Q: How can a small helical binder grip a site where greasy side chains lie among acids, lysines and arginines?

A: It has to cover the nonpolar patches while leaving nearby charges with a partner or with water. The target here is an archaeal restriction endonuclease type IV Mrr domain-containing protein, possibly just one domain of it. All structures are computed, and each effect on binding is a prediction drawn from the modelled interface, not a measurement.

Q: The target sequence is MRLDEVENYTQLKDILEKANWRKFEEIVGKIFEYNGYEVKVSKVVSFENTKRQYDVIAKRNHCIIVDCKRWDNKRRIKHGLRKAVEDQIERIKKLSTEREKYPLIVLSCFSPIERFNKVPIISVYKLNSFLTNFSLAKQNILSI

The starting binder, a 67-residue minibinder with three helices, is RRRRRDDEDDEDEEEIVRRFREENADEGQVQWDAFMAELDRRVEAFKNGEPGAQSFAQALAQLLRQQ

Here is the predicted structure of the unmutated complex.
């Protein structure tokens, strides 16, 4: 099936499950571009003695700083989500910008946990709707 | 291998969710749950092939074609 022929959930799921981590980040970035964001994907930023990779940095009159996780099962959520949230909060703190910054974790699957420590944890399948309604969503998201 | 993973996840899911929600108990969580319930309805409409729900999939497919 060609990508431009995707018309349902099952077809979209197949494309997303075949995507490697780099392709997944590109797809996430394109969803942001569709929503009017200027996007950088896989940007490496240097700080003193360290480097940090930012999976997606999306800019409008605000910034959304995105960590992309290709997690395909509940075990990763159980064992990895807290650290992923903590790491994302640290990443957003370190990135210099004049704009409000919002952290986001995008998953390749659905999760029963969709917010932790005010960081949204959003399935890629919900991402467009989340961004379309971001003015409402941001009221309950950590901003720095 | 796969059996151990599946059994553990199924057995513990409700407890895992409860623990995360207890740690995440704040005023914003109630509003967040309402917001996410609306998004969930849109995803279910998409999964069920309802008219009008396909605009997201069509937009994503168009973006993917530009690769």
């Amino acid at each position: 099936m060609r990508l431009d022929e995707v018309e349902n959930y099952t077809q979209l799921k197949d494309i997303l499950e075949k995507a490697n981590w780099r392709k997944f980040e590109e797809i996430v970035g394109k969803i942001f571009e569709y929503n009017g964001y200027e996007v950088k994907v896989s940007k490496v930023v240097s700080f003193e003695n360290t480097k940090r990779q930012y999976d997606v940095i999306a800019k409008r009159n605000h910034c959304i700083i995105v960590d992309c996780k290709r997690w395909d099962n509940k075990r990763r959520i159980k064992h990895g989500l807290r650290k992923a949230v903590e790491d994302q909060i640290e990443r957003i703190k370190k990135l210099s910008t004049e704009r409000e910054k919002y952290p986001l974790i995008v998953l390749s699957c659905f999760s029963p946990i969709e917010r932790f420590n005010k960081v949204p944890i959003i399935s890629v399948y919900k991402l467009n709707s989340f961004l379309t309604n971001f003015s409402l969503a941001k009221q309950n998201i950590l901003s720095i | 291998r796969r059996r151990r993973r599946d059994d553990e996840d199924d057995e513990d899911e409700e407890e895992i969710v409860r623990r995360f929600r207890e740690e995440n108990a704040d005023e914003g969580q109630v509003q967040w749950d309402a917001f996410m319930a609306e998004l969930d309805r849109r995803v279910e409409a998409f999964k069920n092939g309802e008219p009008g729900a396909q605009s997201f999939a069509q937009a994503l497919a168009q973006l993917l074609r530009q690769q």

Each mutant is compared with the parent, the best design so far. What does R to N at position 42 do?

A: The rank is essentially unchanged, so the parent stays. On helix 2, R42 only grazes the target's S129 and N133, and asparagine grazes just S129. There seems little to lose here.

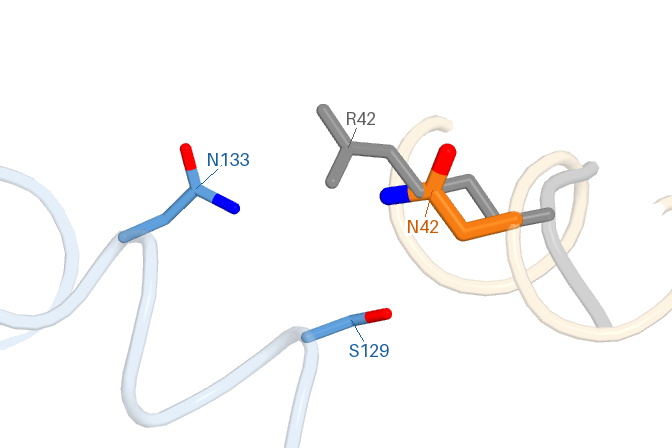
R to N at position 42 near target S129 and N133, with the old side chain gray, the new one orange and target residues blue. In every panel, a dashed line is a polar contact in that particular model; the description keeps to bonds found in a majority of the models.

Q: What about E to G at position 13, I to F at 16 and L to I at 63?

A: This mutant ranks about level and is not kept. On helix 1, glycine gives up a salt bridge to the target's K74, while the larger F16 touches target I77 as well as K78. On helix 3, I63 keeps leucine's contacts with target K30 and Y34. Gains and losses may cancel.

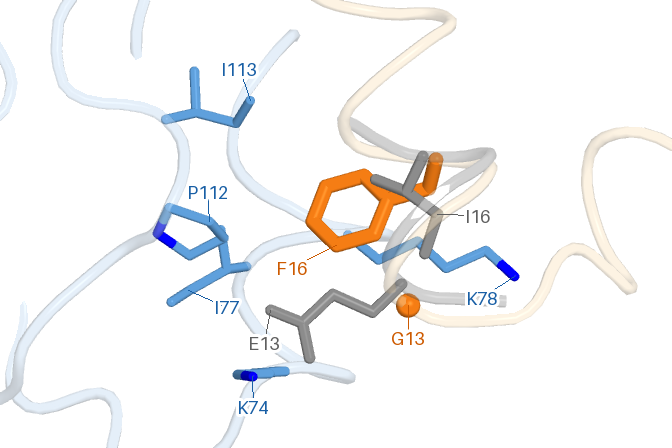
I to F at position 16 and E to G at 13, with target K74, I77, K78, P112 and I113.

Q: And D to Q at position 40?

A: The calculation strongly disfavors it. In the parent, D40 on helix 2 forms a salt bridge with the target's K126, despite lying near the like-charged target E114. Neutral glutamine cannot make that ion pair, which may explain the drop, but the mutant has no reliable pose to inspect.

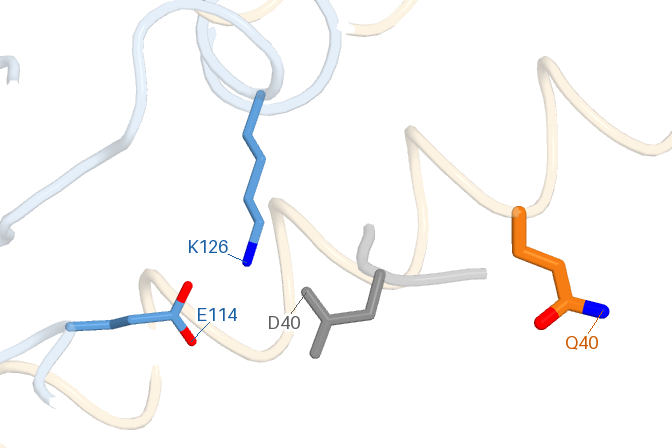
D to Q at position 40, laid onto the parent's pose, with target E114 and K126.

Q: How do Q to K at position 29, K to D at 47 and L to G at 63 fare?

A: They rank worse. In the parent, Q29 on helix 2 hydrogen-bonds to target R115, K47 lies against target Y9 and F110, and L63 meets target K30 and Y34. Lysine might repel the arginine, and the shorter residues offer less packing surface. With the mutant's placement uncertain, these remain guesses.

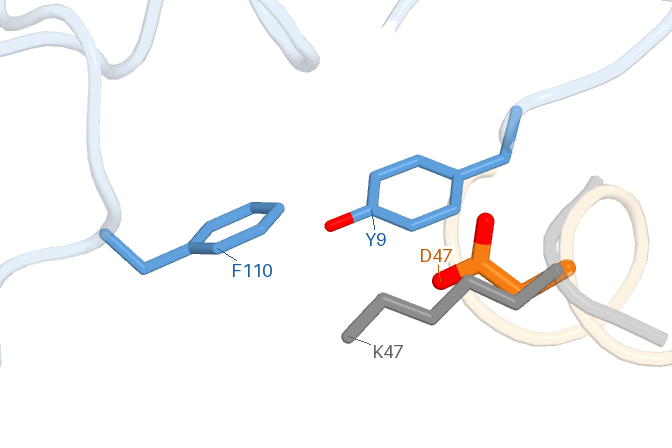
K to D at position 47, with target Y9 and F110.

Q: What happens with D to Y at position 40?

A: It ranks far worse. Tyrosine puts a bulky neutral ring where aspartate paired with the target's K126. Again the prediction settles on no dependable arrangement.

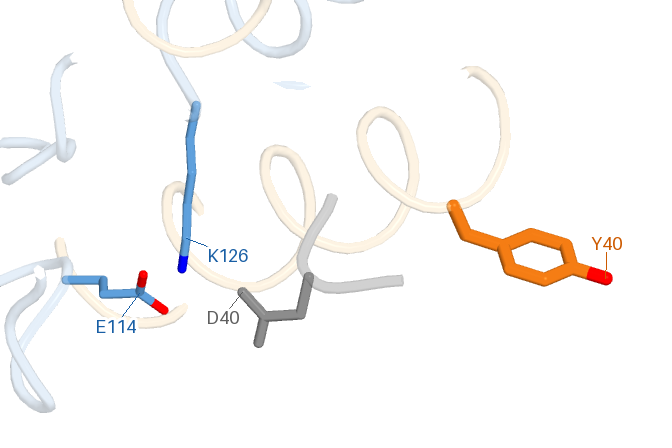
D to Y at position 40, laid onto the parent's pose, with target E114 and K126.

Q: What about R to F at position 4, Q to N at 54 and F to W at 56?

A: The calculation favors this mutant, which becomes the parent. On helix 3, N54 rests on target N8, whereas glutamine only brushed target E7. The larger W56 keeps target N128 and adds L12. Nearby, the binder's Q58 gains a hydrogen bond to the backbone of target E7. Position 4 on helix 1 has no lasting contact either way, so helix 3 probably explains the gain, though no edit is isolated.

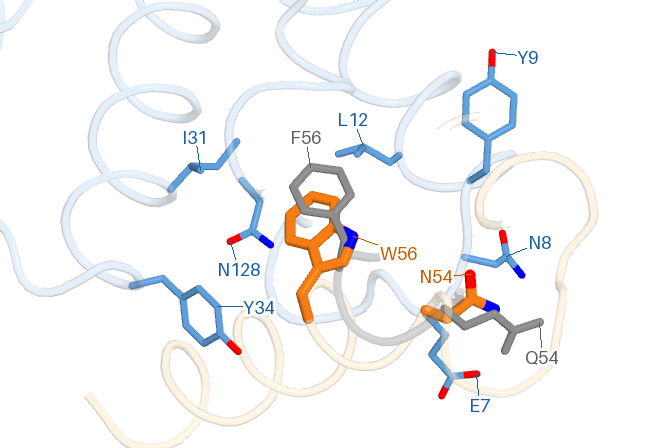
F to W at position 56 and Q to N at 54, with target E7, N8, Y9, L12, I31, Y34 and N128.

Q: And E to D at position 11, M to F at 36 and K to M at 47?

A: These are heavily disfavored. On helix 1, the shorter acid loses E11's salt bridge to target K78. On helix 2, M47 keeps target Y9 but loses F110. F36 touches target E114 and I122 as methionine did, though a rigid ring may fit less comfortably. The blame cannot be divided.

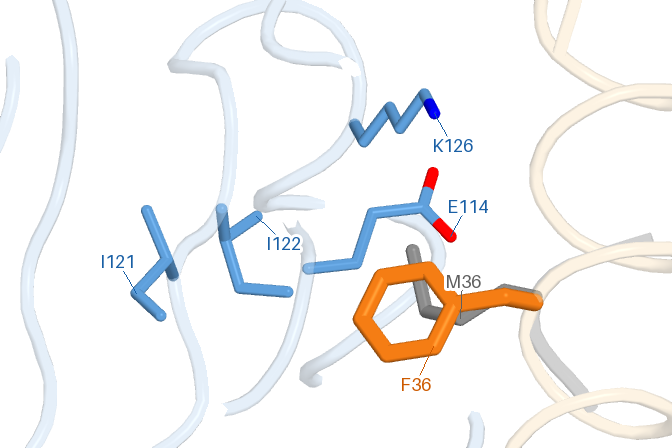
M to F at position 36, with target E114, I121, I122 and K126.

Q: How about I to E at position 16, F to W at 35 and D to N at 40?

A: The mutant ranks much worse. E16 still lies against target K78. On helix 2, W35 keeps target L136 and A137 but loses F130 and N133. N40 reduces the salt bridge with target K126 to a hydrogen bond. That fits a need for negative charge, although the other edits may contribute.

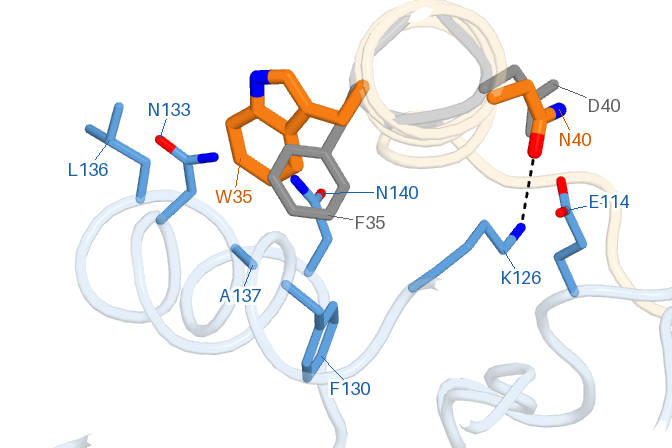
F to W at position 35 and D to N at 40, with target E114, K126, F130, N133, L136, A137 and N140.

Q: What follows from E to N at position 23, F to N at 35 and F to L at 46?

A: A worse rank. On helix 1, N23 loses both the salt bridge to target R82 and the packing on F116. Small, polar N35 all but leaves its mostly nonpolar patch, just skimming target A137. L46 on helix 2 retains target Y9 but not N8 or L12. Any of these losses could matter.

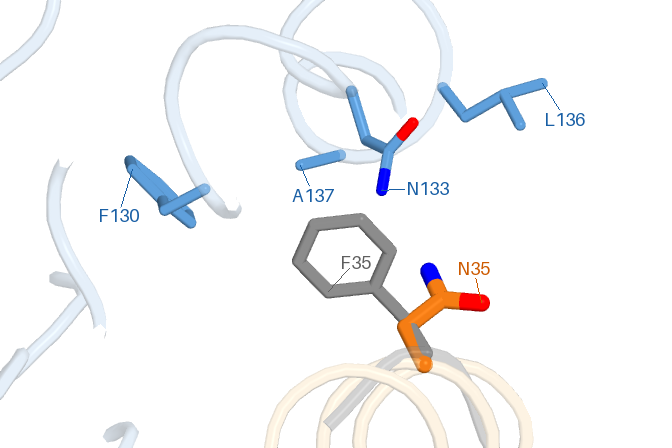
F to N at position 35, with target F130, N133, L136 and A137.

Q: What about E to P at position 11, W to Y at 32 and K to E at 47?

A: The calculation disfavors them. Proline removes the salt bridge to target K78 and may disturb helix 1. On helix 2, Y32 preserves tryptophan's hydrogen bond to the backbone of target E114, but the smaller ring misses target P120 and A137. E47 loses target F110.

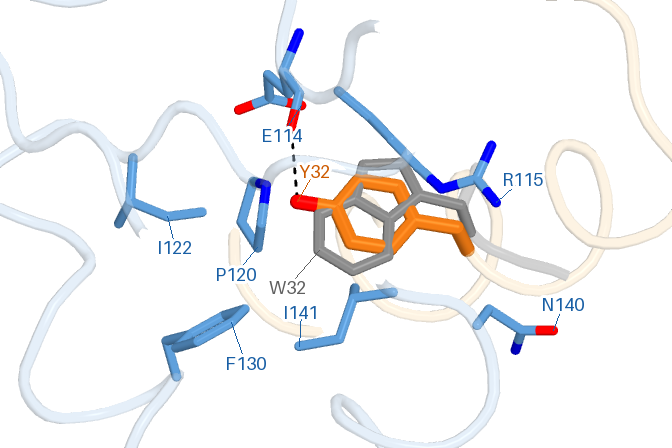
W to Y at position 32, with target E114, R115, P120, I122, F130, N140 and I141.

Q: And D to R at position 40?

A: It ranks far worse, with no trustworthy pose. Arginine could in principle pair with target E114, but it would also face the positive K126. Every replacement here removes the negative charge, suggesting that the pairing with K126 outweighs any repulsion from E114.

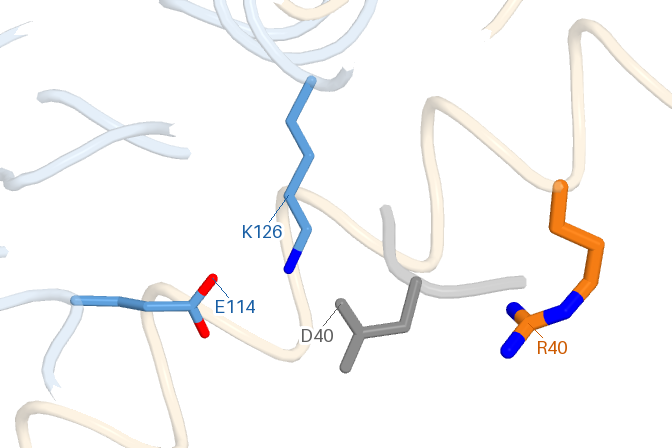
D to R at position 40, laid onto the parent's pose, with target E114 and K126.

Q: How do D to E at position 9, F to V at 46 and A to W at 59 compare?

A: They rank worse. E9 on helix 1 gains a salt bridge to target R75, and W59 on helix 3 adds target K30 to Y34. But little V46 scarcely reaches target Y9 and loses N8 and L12, while the binder's Q58 lets go of target E7. These losses apparently outweigh the additions.

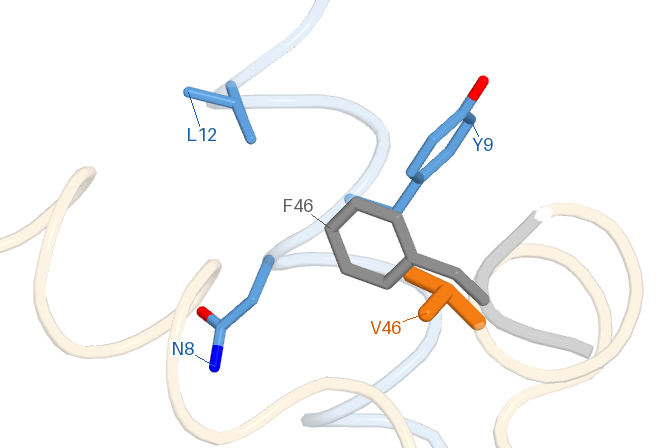
F to V at position 46, with target N8, Y9 and L12.

Q: What does F to I at position 35 do?

A: It ranks better and is carried forward. Isoleucine keeps target L136 and A137 while giving up F130 and N133, which the binder's M36 and L39 respectively pick up. A compact nonpolar side chain may let helix 2 settle more snugly, a fit that neither bulky tryptophan nor polar asparagine would offer.

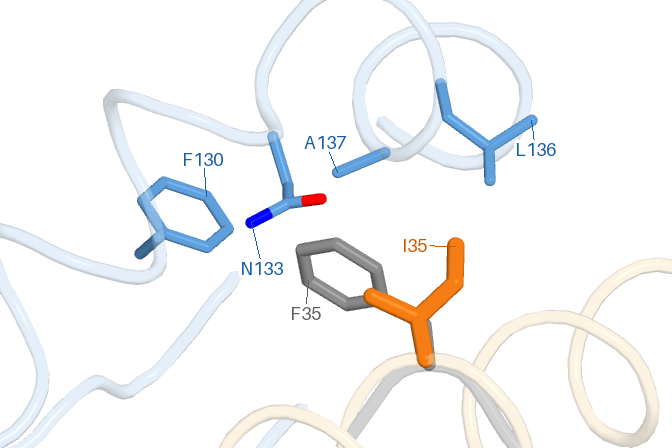
F to I at position 35, with target F130, N133, L136 and A137.

Q: What about L to Q at position 39, N to R at 54 and Q to Y at 58?

A: The calculation strongly disfavors this set. On helix 2, Q39 hydrogen-bonds to target S129 but abandons leucine's packing on K126, F130 and N133, probably a poor trade. On helix 3, R54 leaves target N8, and Y58 loses the backbone hydrogen bond to target E7.

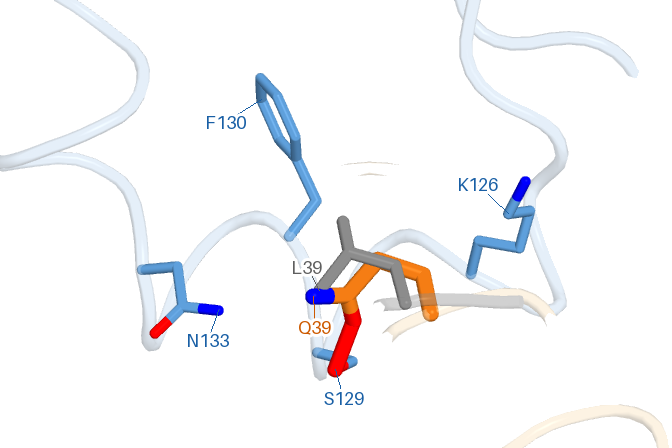
L to Q at position 39, with target K126, S129, F130 and N133.

Q: And W to F at position 32, N to G at 54 and L to I at 64?

A: That mutant ranks worse. F32 keeps much of tryptophan's packing but has no donor for the backbone of target E114. Glycine loses target N8, and I64 on helix 3 keeps target L3 and K30 but loses D4.

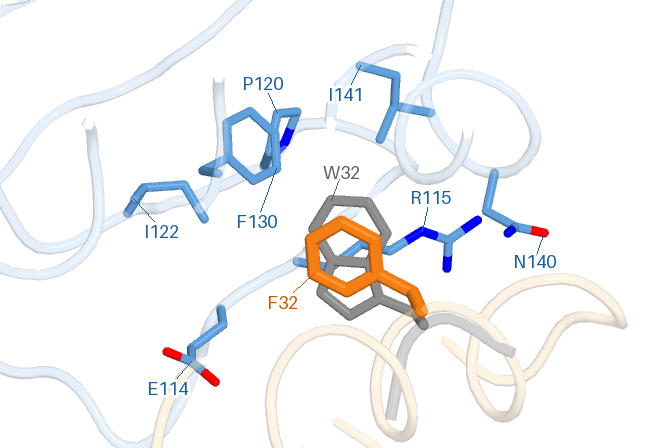
W to F at position 32, with target E114, R115, P120, I122, F130, N140 and I141.

Q: How about K to I at position 47, Q to N at 58 and A to S at 59?

A: They are sharply disfavored. I47 keeps target Y9 and F110, but the shorter N58 loses target E7 and the more polar S59 loses target Y34. Other helix 3 contacts, with target D4 and N8, also vanish, so that helix may be loosening.

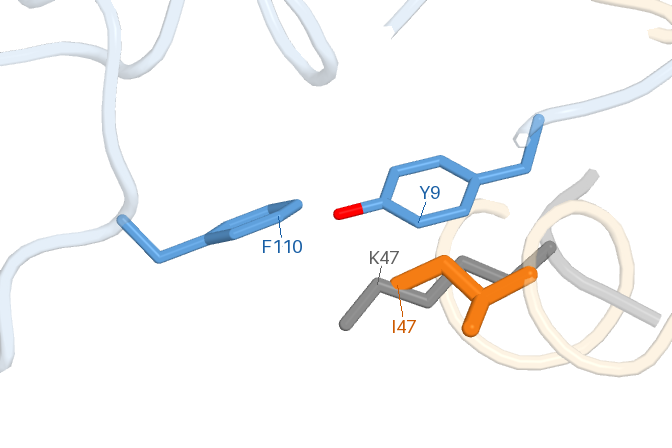
K to I at position 47, with target Y9 and F110.

Q: What comes of Q to N at position 29, Q to R at 31 and N to M at 54?

A: A far worse rank. Yet N29 still hydrogen-bonds to target R115, and M54 still touches target N8. R31 on helix 2 keeps a hydrogen bond to target N140 and adds others to Q139 and the L136 backbone. Some packing disappears elsewhere, but the contacts do not explain so large a drop.

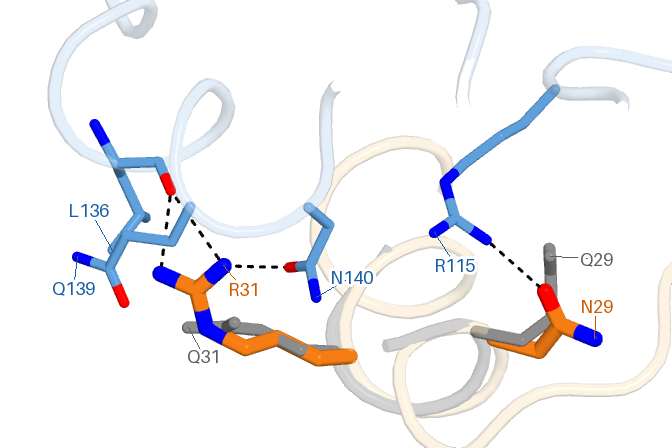
Q to R at position 31 and Q to N at 29, with target R115, L136, Q139 and N140.

Q: And E to F at position 13, F to M at 46 and A to L at 57?

A: This mutant is favored and becomes the parent. F13 trades the salt bridge with target K74 for packing against that lysine and I77, while keeping P112. M46 retains only target Y9. On helix 3, however, L57 covers target V6, E7, N8 and L12, where alanine merely grazed V6. It may take over the surface that F46 vacates, though the edits are not tested separately.

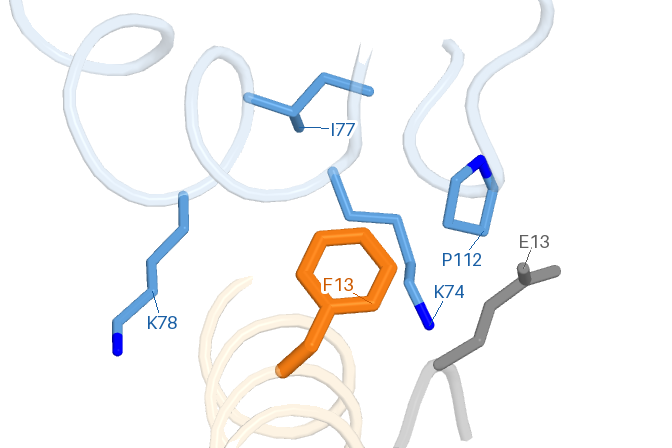
E to F at position 13, with the old binder laid onto the new pose and target K74, I77, K78 and P112 drawn.

Q: Which design is best overall?

A: This latest parent, which ranks far better than the start and has a confidently predicted interface. It carries F4, F13, I35, M46, N54, W56 and L57, and its sequence is RRRFRDDEDDEDFEEIVRRFREENADEGQVQWDAIMAELDRRVEAMKNGEPGANSWLQALAQLLRQQ

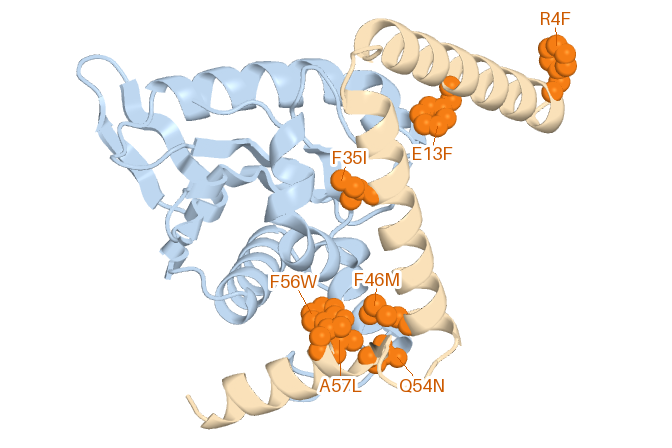
The final complex, with the target pale blue, the binder pale orange and side chains that differ from the start as orange spheres.

Q: What does this target want from a binder?

A: The clearest predicted preferences are on helix 2: aspartate at 40 facing the target's K126, and a compact nonpolar residue at 35 against target L136 and A137.

The rest is inferred from combined edits and modelled contacts. The predictions favor tryptophan at 32, which both packs and hydrogen-bonds to the target backbone, and leucine at 39 over target F130. On helix 3 they favor nonpolar bulk at 56 and 57, with N54 and Q58 bonding to the backbone of target Y9 and E7. Helix 1 offers F13 and F20 to nonpolar patches, and acids such as E23 to the positive charges around them.

Avoid neutralizing or reversing the charge at 40, putting polar residues at 35 or 39, and shrinking 46 without covering the surface it leaves. Added salt bridges or hydrogen bonds do not guarantee a better predicted interface.